# Substitutions in a minibinder against a Paenibacillus SLOG family protein

Target, a SLOG family protein from Paenibacillus (possibly one domain of it): MIDKTICFTGHRPNKLGGYDENNPIAKYVKEQLNAEILNAILYGGYTRFIAGGALGVDTWAAEEVLYFRDEVGLDITLELFAPFEGQEVKWFEESKKRYFSIMERCNKVVNVCEPGYAAWKMIVRDKAMVDESGLVMAVWNGDLGRSGTGHTVEYAKKMKRDMIIIDPRFYNATITLG

Starting binder, 63 residues: MIREKRIEQLEILAGNYEKMIKKRKSQIKKSGKSSLTRRIYKIRLKRYEKNEKAIRKMIKELR

This is the structural model for those sequences.
């Protein structure tokens, strides 16, 4: 059911405080993902979640969904839309293990494109996720056109999907935003 | 699925929401009256409070 489906998009770790996830930006983003996912389930009636499997937000969101499904016991599903089989082959071993754990635990894996790296395959995967979803939950700093996240948000607007935007710049209340 | 284990997980989650609510209330108090940042934190706080209330209701119903 598209109207009960959420897909995730968001920045990679380099835009979220780096690969050490104990940083305050990553902690804030994870806190917001927890709260928005739970709210969507309890008050929005969302039951189907789609993640892209990339490092960063995709991984964190998938892990939150699996936490709510497996530890809290909510009646929800996770699907993994990879751009192609083998997207992880050049990742560090810890990142690969994390990805394989999500693949093994999720309800469904879709390899959207044929194997082999190409940047356009990430775009095709992102569009496929939006096409299957009624709401896009995006971790995005508002920077149009400079990232895959910005392209996905623009596509979701064109397709008139509901959106929840988590802006990582709000990790600190004292930060001045222009 | 063991009901007692679900209650335990829900109690942990509710406690985390209590901590997040307290922290965000303190940040709103300390931040002065900046309209944009304060409004965003108030929206977050509202979500946390709804979520905590629902979690505690689920605990009651499981007991």
């Amino acid at each position: 059911m598209i109207d009960k489906t959420i897909c995730f998009t968001g920045h990679r770790p380099n835009k979220l405080g780096g690969y050490d996830e104990n940083n305050p930006i990553a902690k804030y983003v994870k806190e917001q993902l927890n709260a928005e996912i739970l709210n969507a389930i309890l008050y929005g009636g969302y039951t189907r979640f789609i993640a892209g499997g990339a490092l960063g937000v995709d991984t964190w969101a998938a892990e939150e969904v699996l936490y709510f499904r497996d530890e809290v016991g909510l009646d929800i599903t996770l699907e993994l839309f990879a751009p192609f089989e083998g997207q992880e082959v050049k990742w560090f071993e810890e990142s690969k293990k994390r990805y394989f754990s999500i693949m093994e635990r999720c309800n469904k894996v879709v390899n959207v494109c044929e194997p082999g790296y190409a940047a356009w395959k990430m775009i095709v995967r992102d569009k496929a996720m939006v096409d299957e979803s009624g709401l896009v939950m995006a971790v995005w700093n508002g920077d149009l056109g400079r990232s895959g996240t910005g392209h996905t948000v623009e596509y979701a607007k064109k397709m008139k999907r509901d959106m929840i935007i988590i802006d990582p710049r709000f990790y600190n209340a004292t930060i001045t935003l222009g | 699925m063991i009901r007692e284990k679900r209650i335990e997980q829900l109690e942990i989650l509710a406690g985390n929401y209590e901590k997040m609510i307290k922290k965000r209330k303190s940040q709103i108090k300390k931040s002065g009256k900046s309209s944009l940042t304060r409004r965003i934190y108030k929206i977050r706080l509202k979500r946390y409070e709804k979520n905590e209330k629902a979690i505690r209701k689920m605990i009651k119903e499981l007991r």

The site is a helical surface of the target, running from Tyr28 to Tyr43, flanked by Glu71 to Gly73 and by the stretch from Phe170 to Ala173. The binder lays two helices against it.

Nothing here has been tested at the bench: all structures and outcomes are a model's predictions. Each candidate carries substitutions in the binder and is compared with the incumbent, the best design so far.

## Ile40→Leu

Problem: How does Ile40→Leu, in the second helix, compare with the starting design?

Solution: It is inferior by the score. Either side chain rests on target Phe170, but farther along the helix, binder Ala54 and Met58 lose touch with target Tyr43 and Leu42. Moving the side chain's branch point may alter how the helix sits.

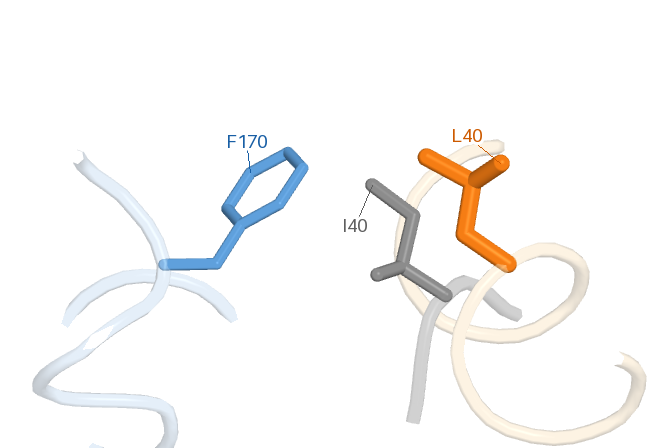
Ile40→Leu beside target Phe170, with the old side chain gray, the new one orange and target residues blue. Throughout, dashed lines are the polar contacts of just the one model drawn; the description keeps to bonds found in a majority of the models.

## Tyr48→Arg/Asn51→Ala

Problem: What follows from Tyr48→Arg/Asn51→Ala, both in the second helix?

Solution: The pair is computed to be strongly unfavorable, and no reliable binding pose emerges. Tyr48 had hydrogen-bonded to target Glu31 and Gln32, and Asn51 to target Asn39 and the backbone of Ala35. Either loss could be responsible.

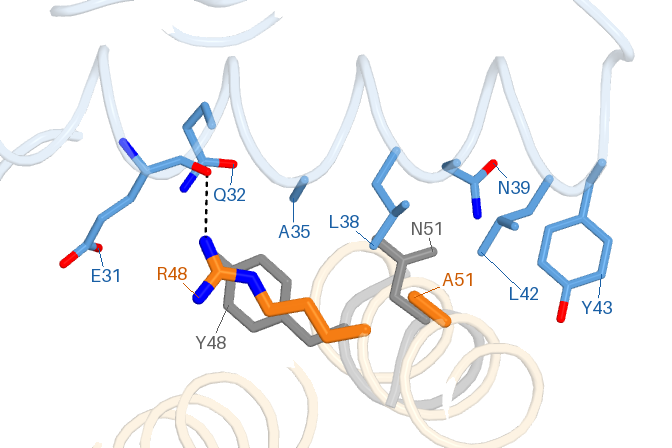
Tyr48→Arg/Asn51→Ala with target Glu31, Gln32, Ala35, Leu38, Asn39, Leu42 and Tyr43.

## Ile40→Val

Problem: How does Ile40→Val fare?

Solution: This candidate is superior by the score and becomes the incumbent. Valine keeps the contact with target Phe170 while being one carbon smaller. The contacts do not explain the gain, though a compact, β-branched side chain may fit the ring better.

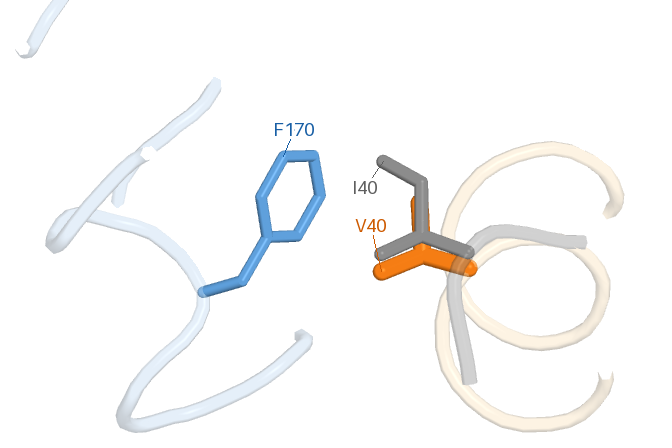
Ile40→Val beside target Phe170.

## Arg24→Phe/Tyr41→Pro

Problem: What does Arg24→Phe/Tyr41→Pro, one substitution in each helix, do?

Solution: The result is far inferior by the score. Arg24 had lain against target Tyr28 and formed a salt bridge with Glu31, while Tyr41 had hydrogen-bonded to the backbone of target Phe170 and Ala173. Neither replacement holds a lasting contact. Proline also tends to disrupt helices, but the two effects cannot be separated.

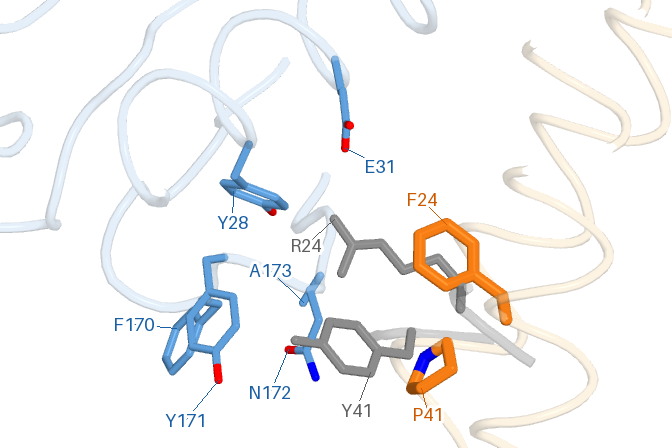
Arg24→Phe/Tyr41→Pro with target Tyr28, Glu31 and Phe170 to Ala173.

## Thr37→Asn

Problem: Does Thr37→Asn, early in the second helix, help or hurt?

Solution: It is computed to be strongly unfavorable. Threonine's packing on target Ala173 gives way to a hydrogen bond with the backbone of target Ile175, and binder Tyr41 loses its bond to the backbone of target Phe170. In this incumbent, the new bond may come at the neighbor's expense.

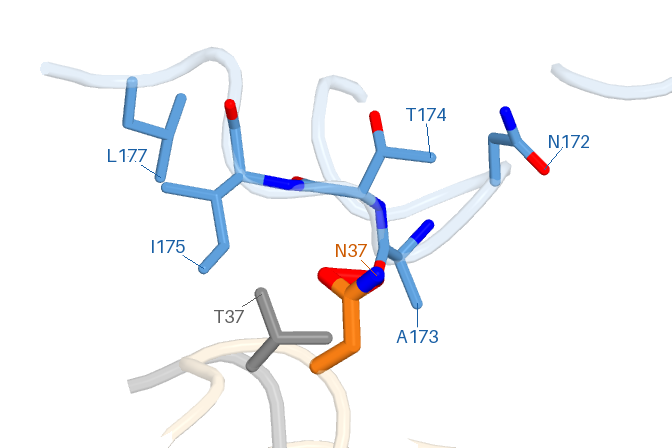
Thr37→Asn with target Asn172 to Ile175 and Leu177.

## Asn51→Met

Problem: What is the effect of Asn51→Met?

Solution: By the score it is far inferior, and the model cannot place the binder with confidence. Asparagine had nestled against target Leu38 and Asn39, hydrogen-bonding to Asn39 and the backbone of Ala35. Methionine is longer and has no amide to make those bonds.

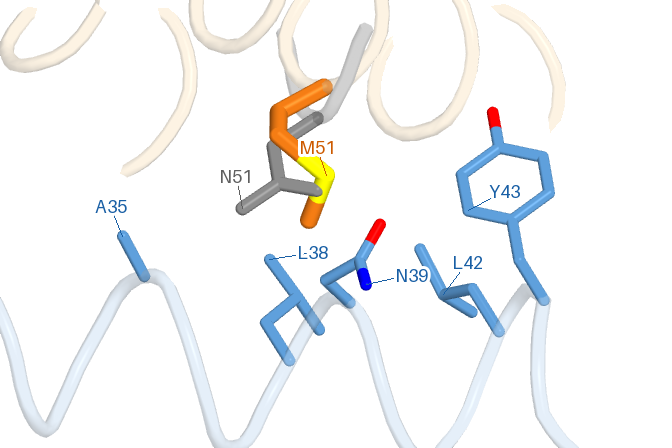
Asn51→Met with target Ala35, Leu38, Asn39, Leu42 and Tyr43.

## Asn51→Gln

Problem: How does Asn51→Gln compare with the incumbent?

Solution: It is computed to be highly unfavorable, again without a dependable pose. Glutamine keeps the amide but carries it one carbon farther out. The position therefore seems to need asparagine's short reach to target Ala35 and Asn39 as well as its chemistry.

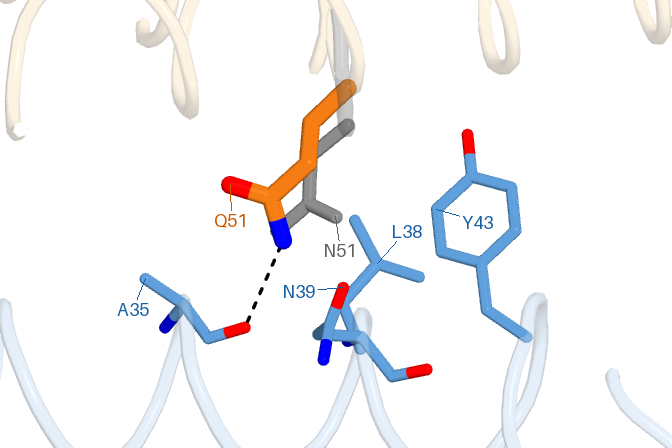
Asn51→Gln with target Ala35, Leu38, Asn39 and Tyr43.

## Arg24→Leu

Problem: What comes of Arg24→Leu, in the first helix?

Solution: The candidate is inferior by the score. Leucine keeps neither the salt bridge to target Glu31 nor the packing on Tyr28. Binder Thr37 picks up target Thr174, but binder Val40 and Tyr41 lose their contacts with target Phe170. As phenylalanine also failed to engage here, length and positive charge probably matter.

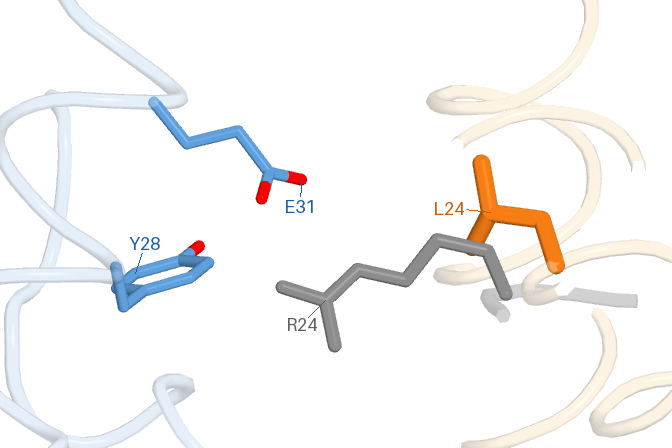
Arg24→Leu with target Tyr28 and Glu31.

## Val40→Lys/Ala54→Arg

Problem: How does the second helix take Val40→Lys/Ala54→Arg?

Solution: The combination is computed to be very unfavorable and yields no trustworthy pose. Valine had sat against target Phe170 and alanine against target Tyr43. Long, charged side chains could crowd either aromatic ring, and this candidate cannot tell us which matters.

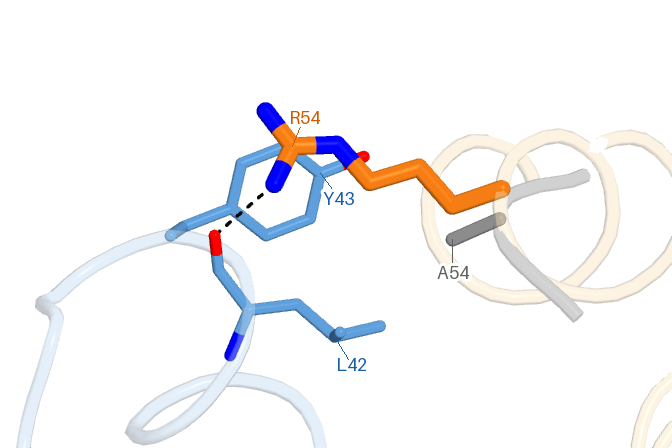
Ala54→Arg with target Leu42 and Tyr43.

## Thr37→Asp

Problem: Where does Thr37→Asp stand against the incumbent?

Solution: The score marks it inferior. Aspartate makes no persistent contact where threonine touched target Ala173, and binder Leu36 comes away from target Leu177. A carboxylate is likely a poor substitute for threonine's methyl group on this nonpolar patch.

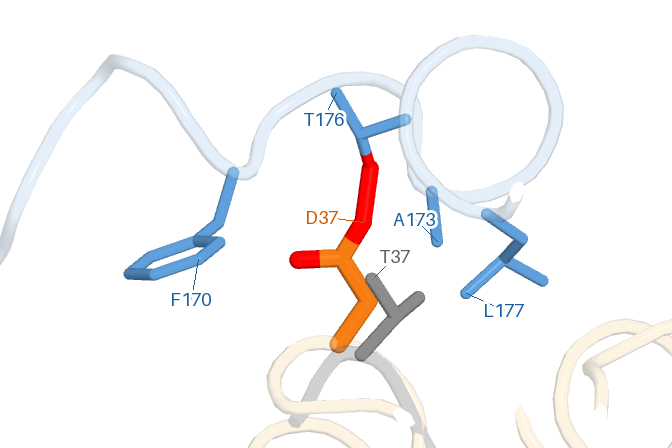
Thr37→Asp with target Phe170, Ala173, Thr176 and Leu177.

## Leu13→Glu

Problem: What happens with Leu13→Glu, in the first helix?

Solution: It is far inferior by the score. Leucine only grazed target Asn34, Leu38, Tyr67 and Phe68. Glutamate packs against and hydrogen-bonds to target Tyr67, as binder Gln9 now does too. The cost of placing a charge in mostly hydrophobic surroundings plausibly outweighs these added contacts.

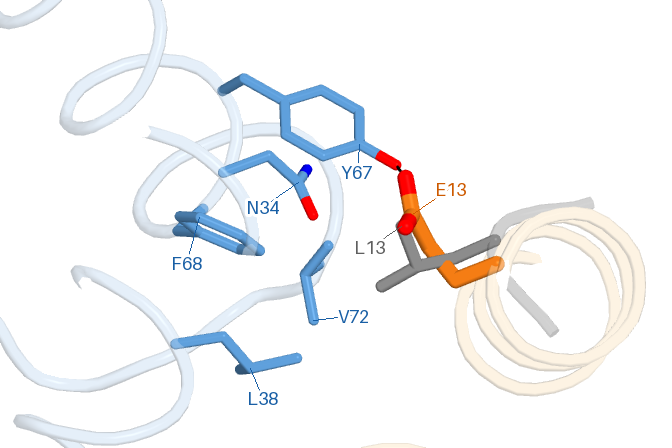
Leu13→Glu with target Asn34, Leu38, Tyr67, Phe68 and Val72.

## Val40→Met/Lys50→Val

Problem: Is Val40→Met/Lys50→Val a gain or a loss?

Solution: Together they are computed to be unfavorable. Met40 still meets target Phe170, and Val50 keeps lysine's packing and backbone hydrogen bond with target Tyr43. However, binder Leu36 and Thr37 part from target Leu177 and Ala173. The larger methionine may be responsible, but it is not tested alone.

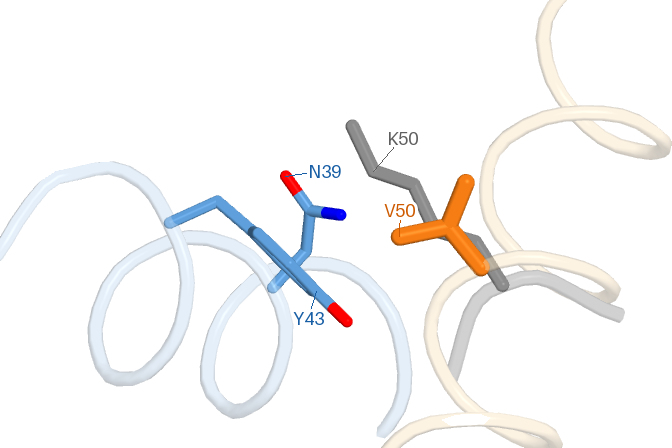
Lys50→Val with target Asn39 and Tyr43.

## Arg47→Gln

Problem: What does Arg47→Gln, in the second helix, bring?

Solution: It is far superior by the score and takes over as the incumbent. Arginine had formed a salt bridge with target Glu36 and leaned on Asn39; glutamine hydrogen-bonds to Glu36 and packs on Ala35.

Elsewhere, binder Leu13 settles against target Tyr67, and binder Gln27 and Tyr41 bond to the backbone of target Tyr171 and Asn172, respectively. Binder Tyr48 lets go of target Glu31, and binder Asn51 stops packing on target Asn39. The shorter, neutral side chain may let the helices seat better.

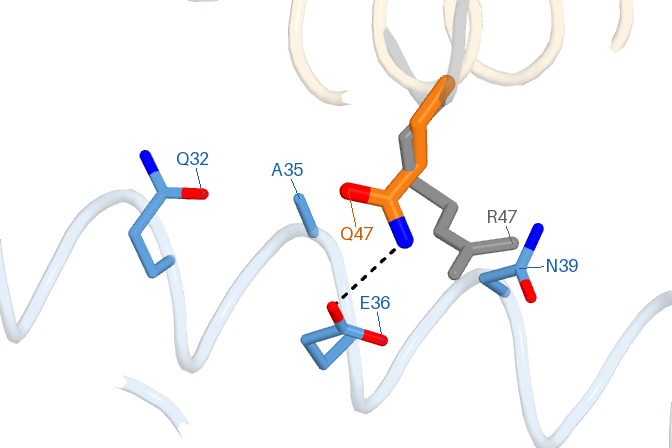
Arg47→Gln with target Gln32, Ala35, Glu36 and Asn39.

## Tyr17→Leu/Val40→Tyr

Problem: How does Tyr17→Leu/Val40→Tyr, spanning both helices, perform?

Solution: This pair is computed to be strongly unfavorable. The binder shifts on the target. Tyr17 had hydrogen-bonded to target Asn34 and packed on Ala35, whereas Leu17 lands on target Val72. Tyr40 loses valine's contact with target Phe170, and binder Leu10, Leu13 and Arg24 also give up packing contacts. The missing hydroxyl at 17 or the bulk at 40 could drive the shift.

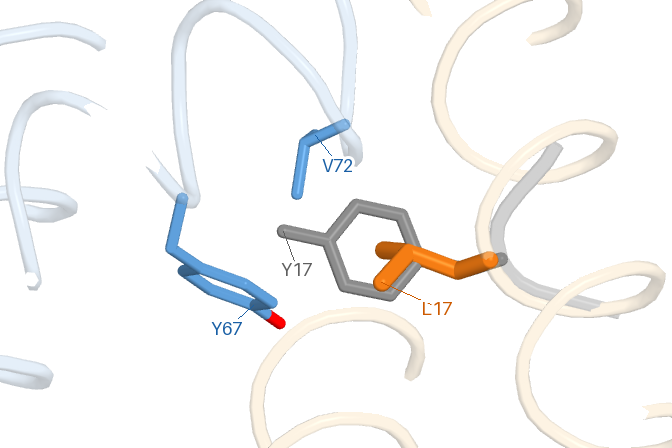
Tyr17→Leu with target Tyr67 and Val72, the old binder laid onto the new pose.

## Gln9→Ala/Arg44→Gln

Problem: What results from Gln9→Ala/Arg44→Gln, one in each helix?

Solution: The candidate is computed to be favorable and replaces the incumbent. Ala9 touches target Glu71 as glutamine did. Gln44 stays against target Gln32 but trades arginine's salt bridge with Glu36 for a hydrogen bond to Tyr28, while binder Tyr17 slips off target Ala35. Alanine's helix preference or the new hydrogen bond may help; neither is isolated.

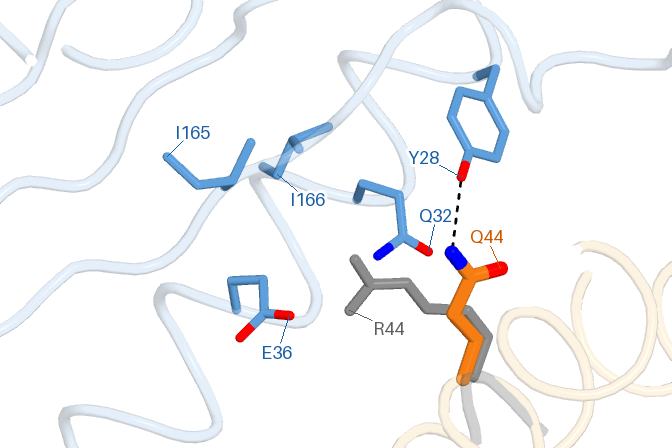
Arg44→Gln with target Tyr28, Gln32, Glu36, Ile165 and Ile166.

## Gln27→Ser

Problem: How does Gln27→Ser, late in the first helix, fare?

Solution: It is about level by the score, so the incumbent stays. Glutamine only brushes target Tyr171 in this design, and serine only brushes target Ala173. Binder Arg24 stops packing on target Tyr28, at no evident cost. Position 27 appears peripheral.

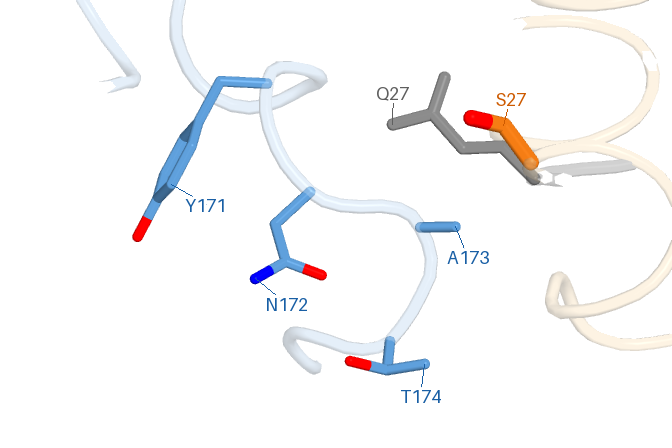
Gln27→Ser with target Tyr171 to Thr174.

## Lys23→Asn/Lys30→Ser

Problem: What is the effect of Lys23→Asn/Lys30→Ser in the first helix?

Solution: The pair is computed to be roughly neutral and is not carried forward. Asn23 loses lysine's salt bridge to target Glu31, and position 30 has no regular contact in either form. New hydrogen bonds from binder Tyr48 to target Glu31 and from binder Gln44 to target Gln32 may compensate.

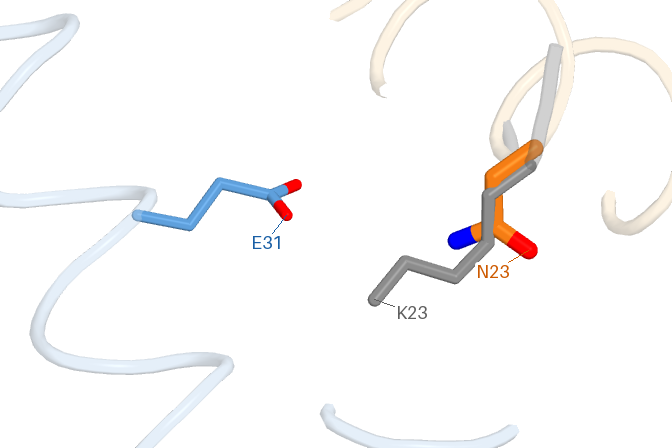
Lys23→Asn beside target Glu31.

## Met1→Pro/Thr37→Asn

Problem: How does Met1→Pro/Thr37→Asn compare with the incumbent?

Solution: The score barely separates them, and the incumbent remains. Position 1, in a loop, stays out of steady contact. Asn37 packs on target Phe170, as threonine does here, and adds hydrogen bonds to the backbone of target Asn172, Ala173 and Ile175. Binder Tyr17 regains target Ala35. Since Thr37→Asn was costly earlier, its effect seems to depend on the rest of the binder.

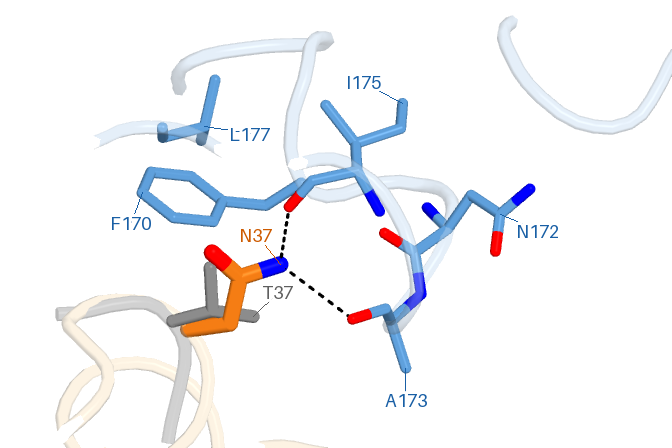
Thr37→Asn with target Phe170, Asn172, Ala173, Ile175 and Leu177.

## The resulting design

The best design overall carries Gln9→Ala/Ile40→Val/Arg44→Gln/Arg47→Gln. It is far superior to the start by the score, and its interface is predicted with confidence.

Final binder: MIREKRIEALEILAGNYEKMIKKRKSQIKKSGKSSLTRRVYKIQLKQYEKNEKAIRKMIKELR

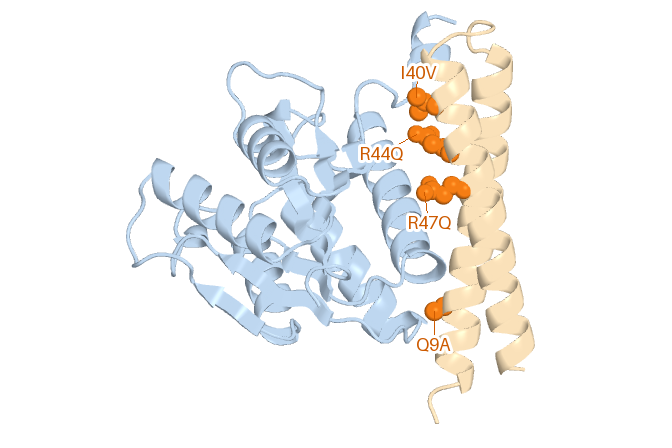
The whole final complex, with the target pale blue, the binder pale orange and the side chains that differ from the start as orange spheres.

## What this target wants from a binder

Along the target's central helix, the predictions favor neutral side chains that can hydrogen-bond. Binder Asn51 reaches the backbone of target Ala35, and no replacement tried preserves a reliable pose. Binder Gln47, facing target Glu36, gives the largest gain. Binder Gln44, Tyr48 and Tyr17 bond to target Tyr28, Gln32 and Asn34, respectively, although each was changed only as part of a pair. A positive charge is favored at binder position 24, opposite target Glu31.

At target Phe170, the predictions favor a compact valine at binder position 40, alongside Leu36, Thr37 and the backbone-bonding Tyr41. Nonpolar packing completes the modelled interface: binder Leu10 and Leu13 meet target Val72 and Tyr67, and binder Ile55 and Met58 meet target Leu38 and Leu42.

The predictions argue against longer side chains at binder positions 40 and 51, acidic ones at 13 and 37, and hydrophobic ones at 24. An extra hydrogen bond or salt bridge does not by itself promise better predicted binding.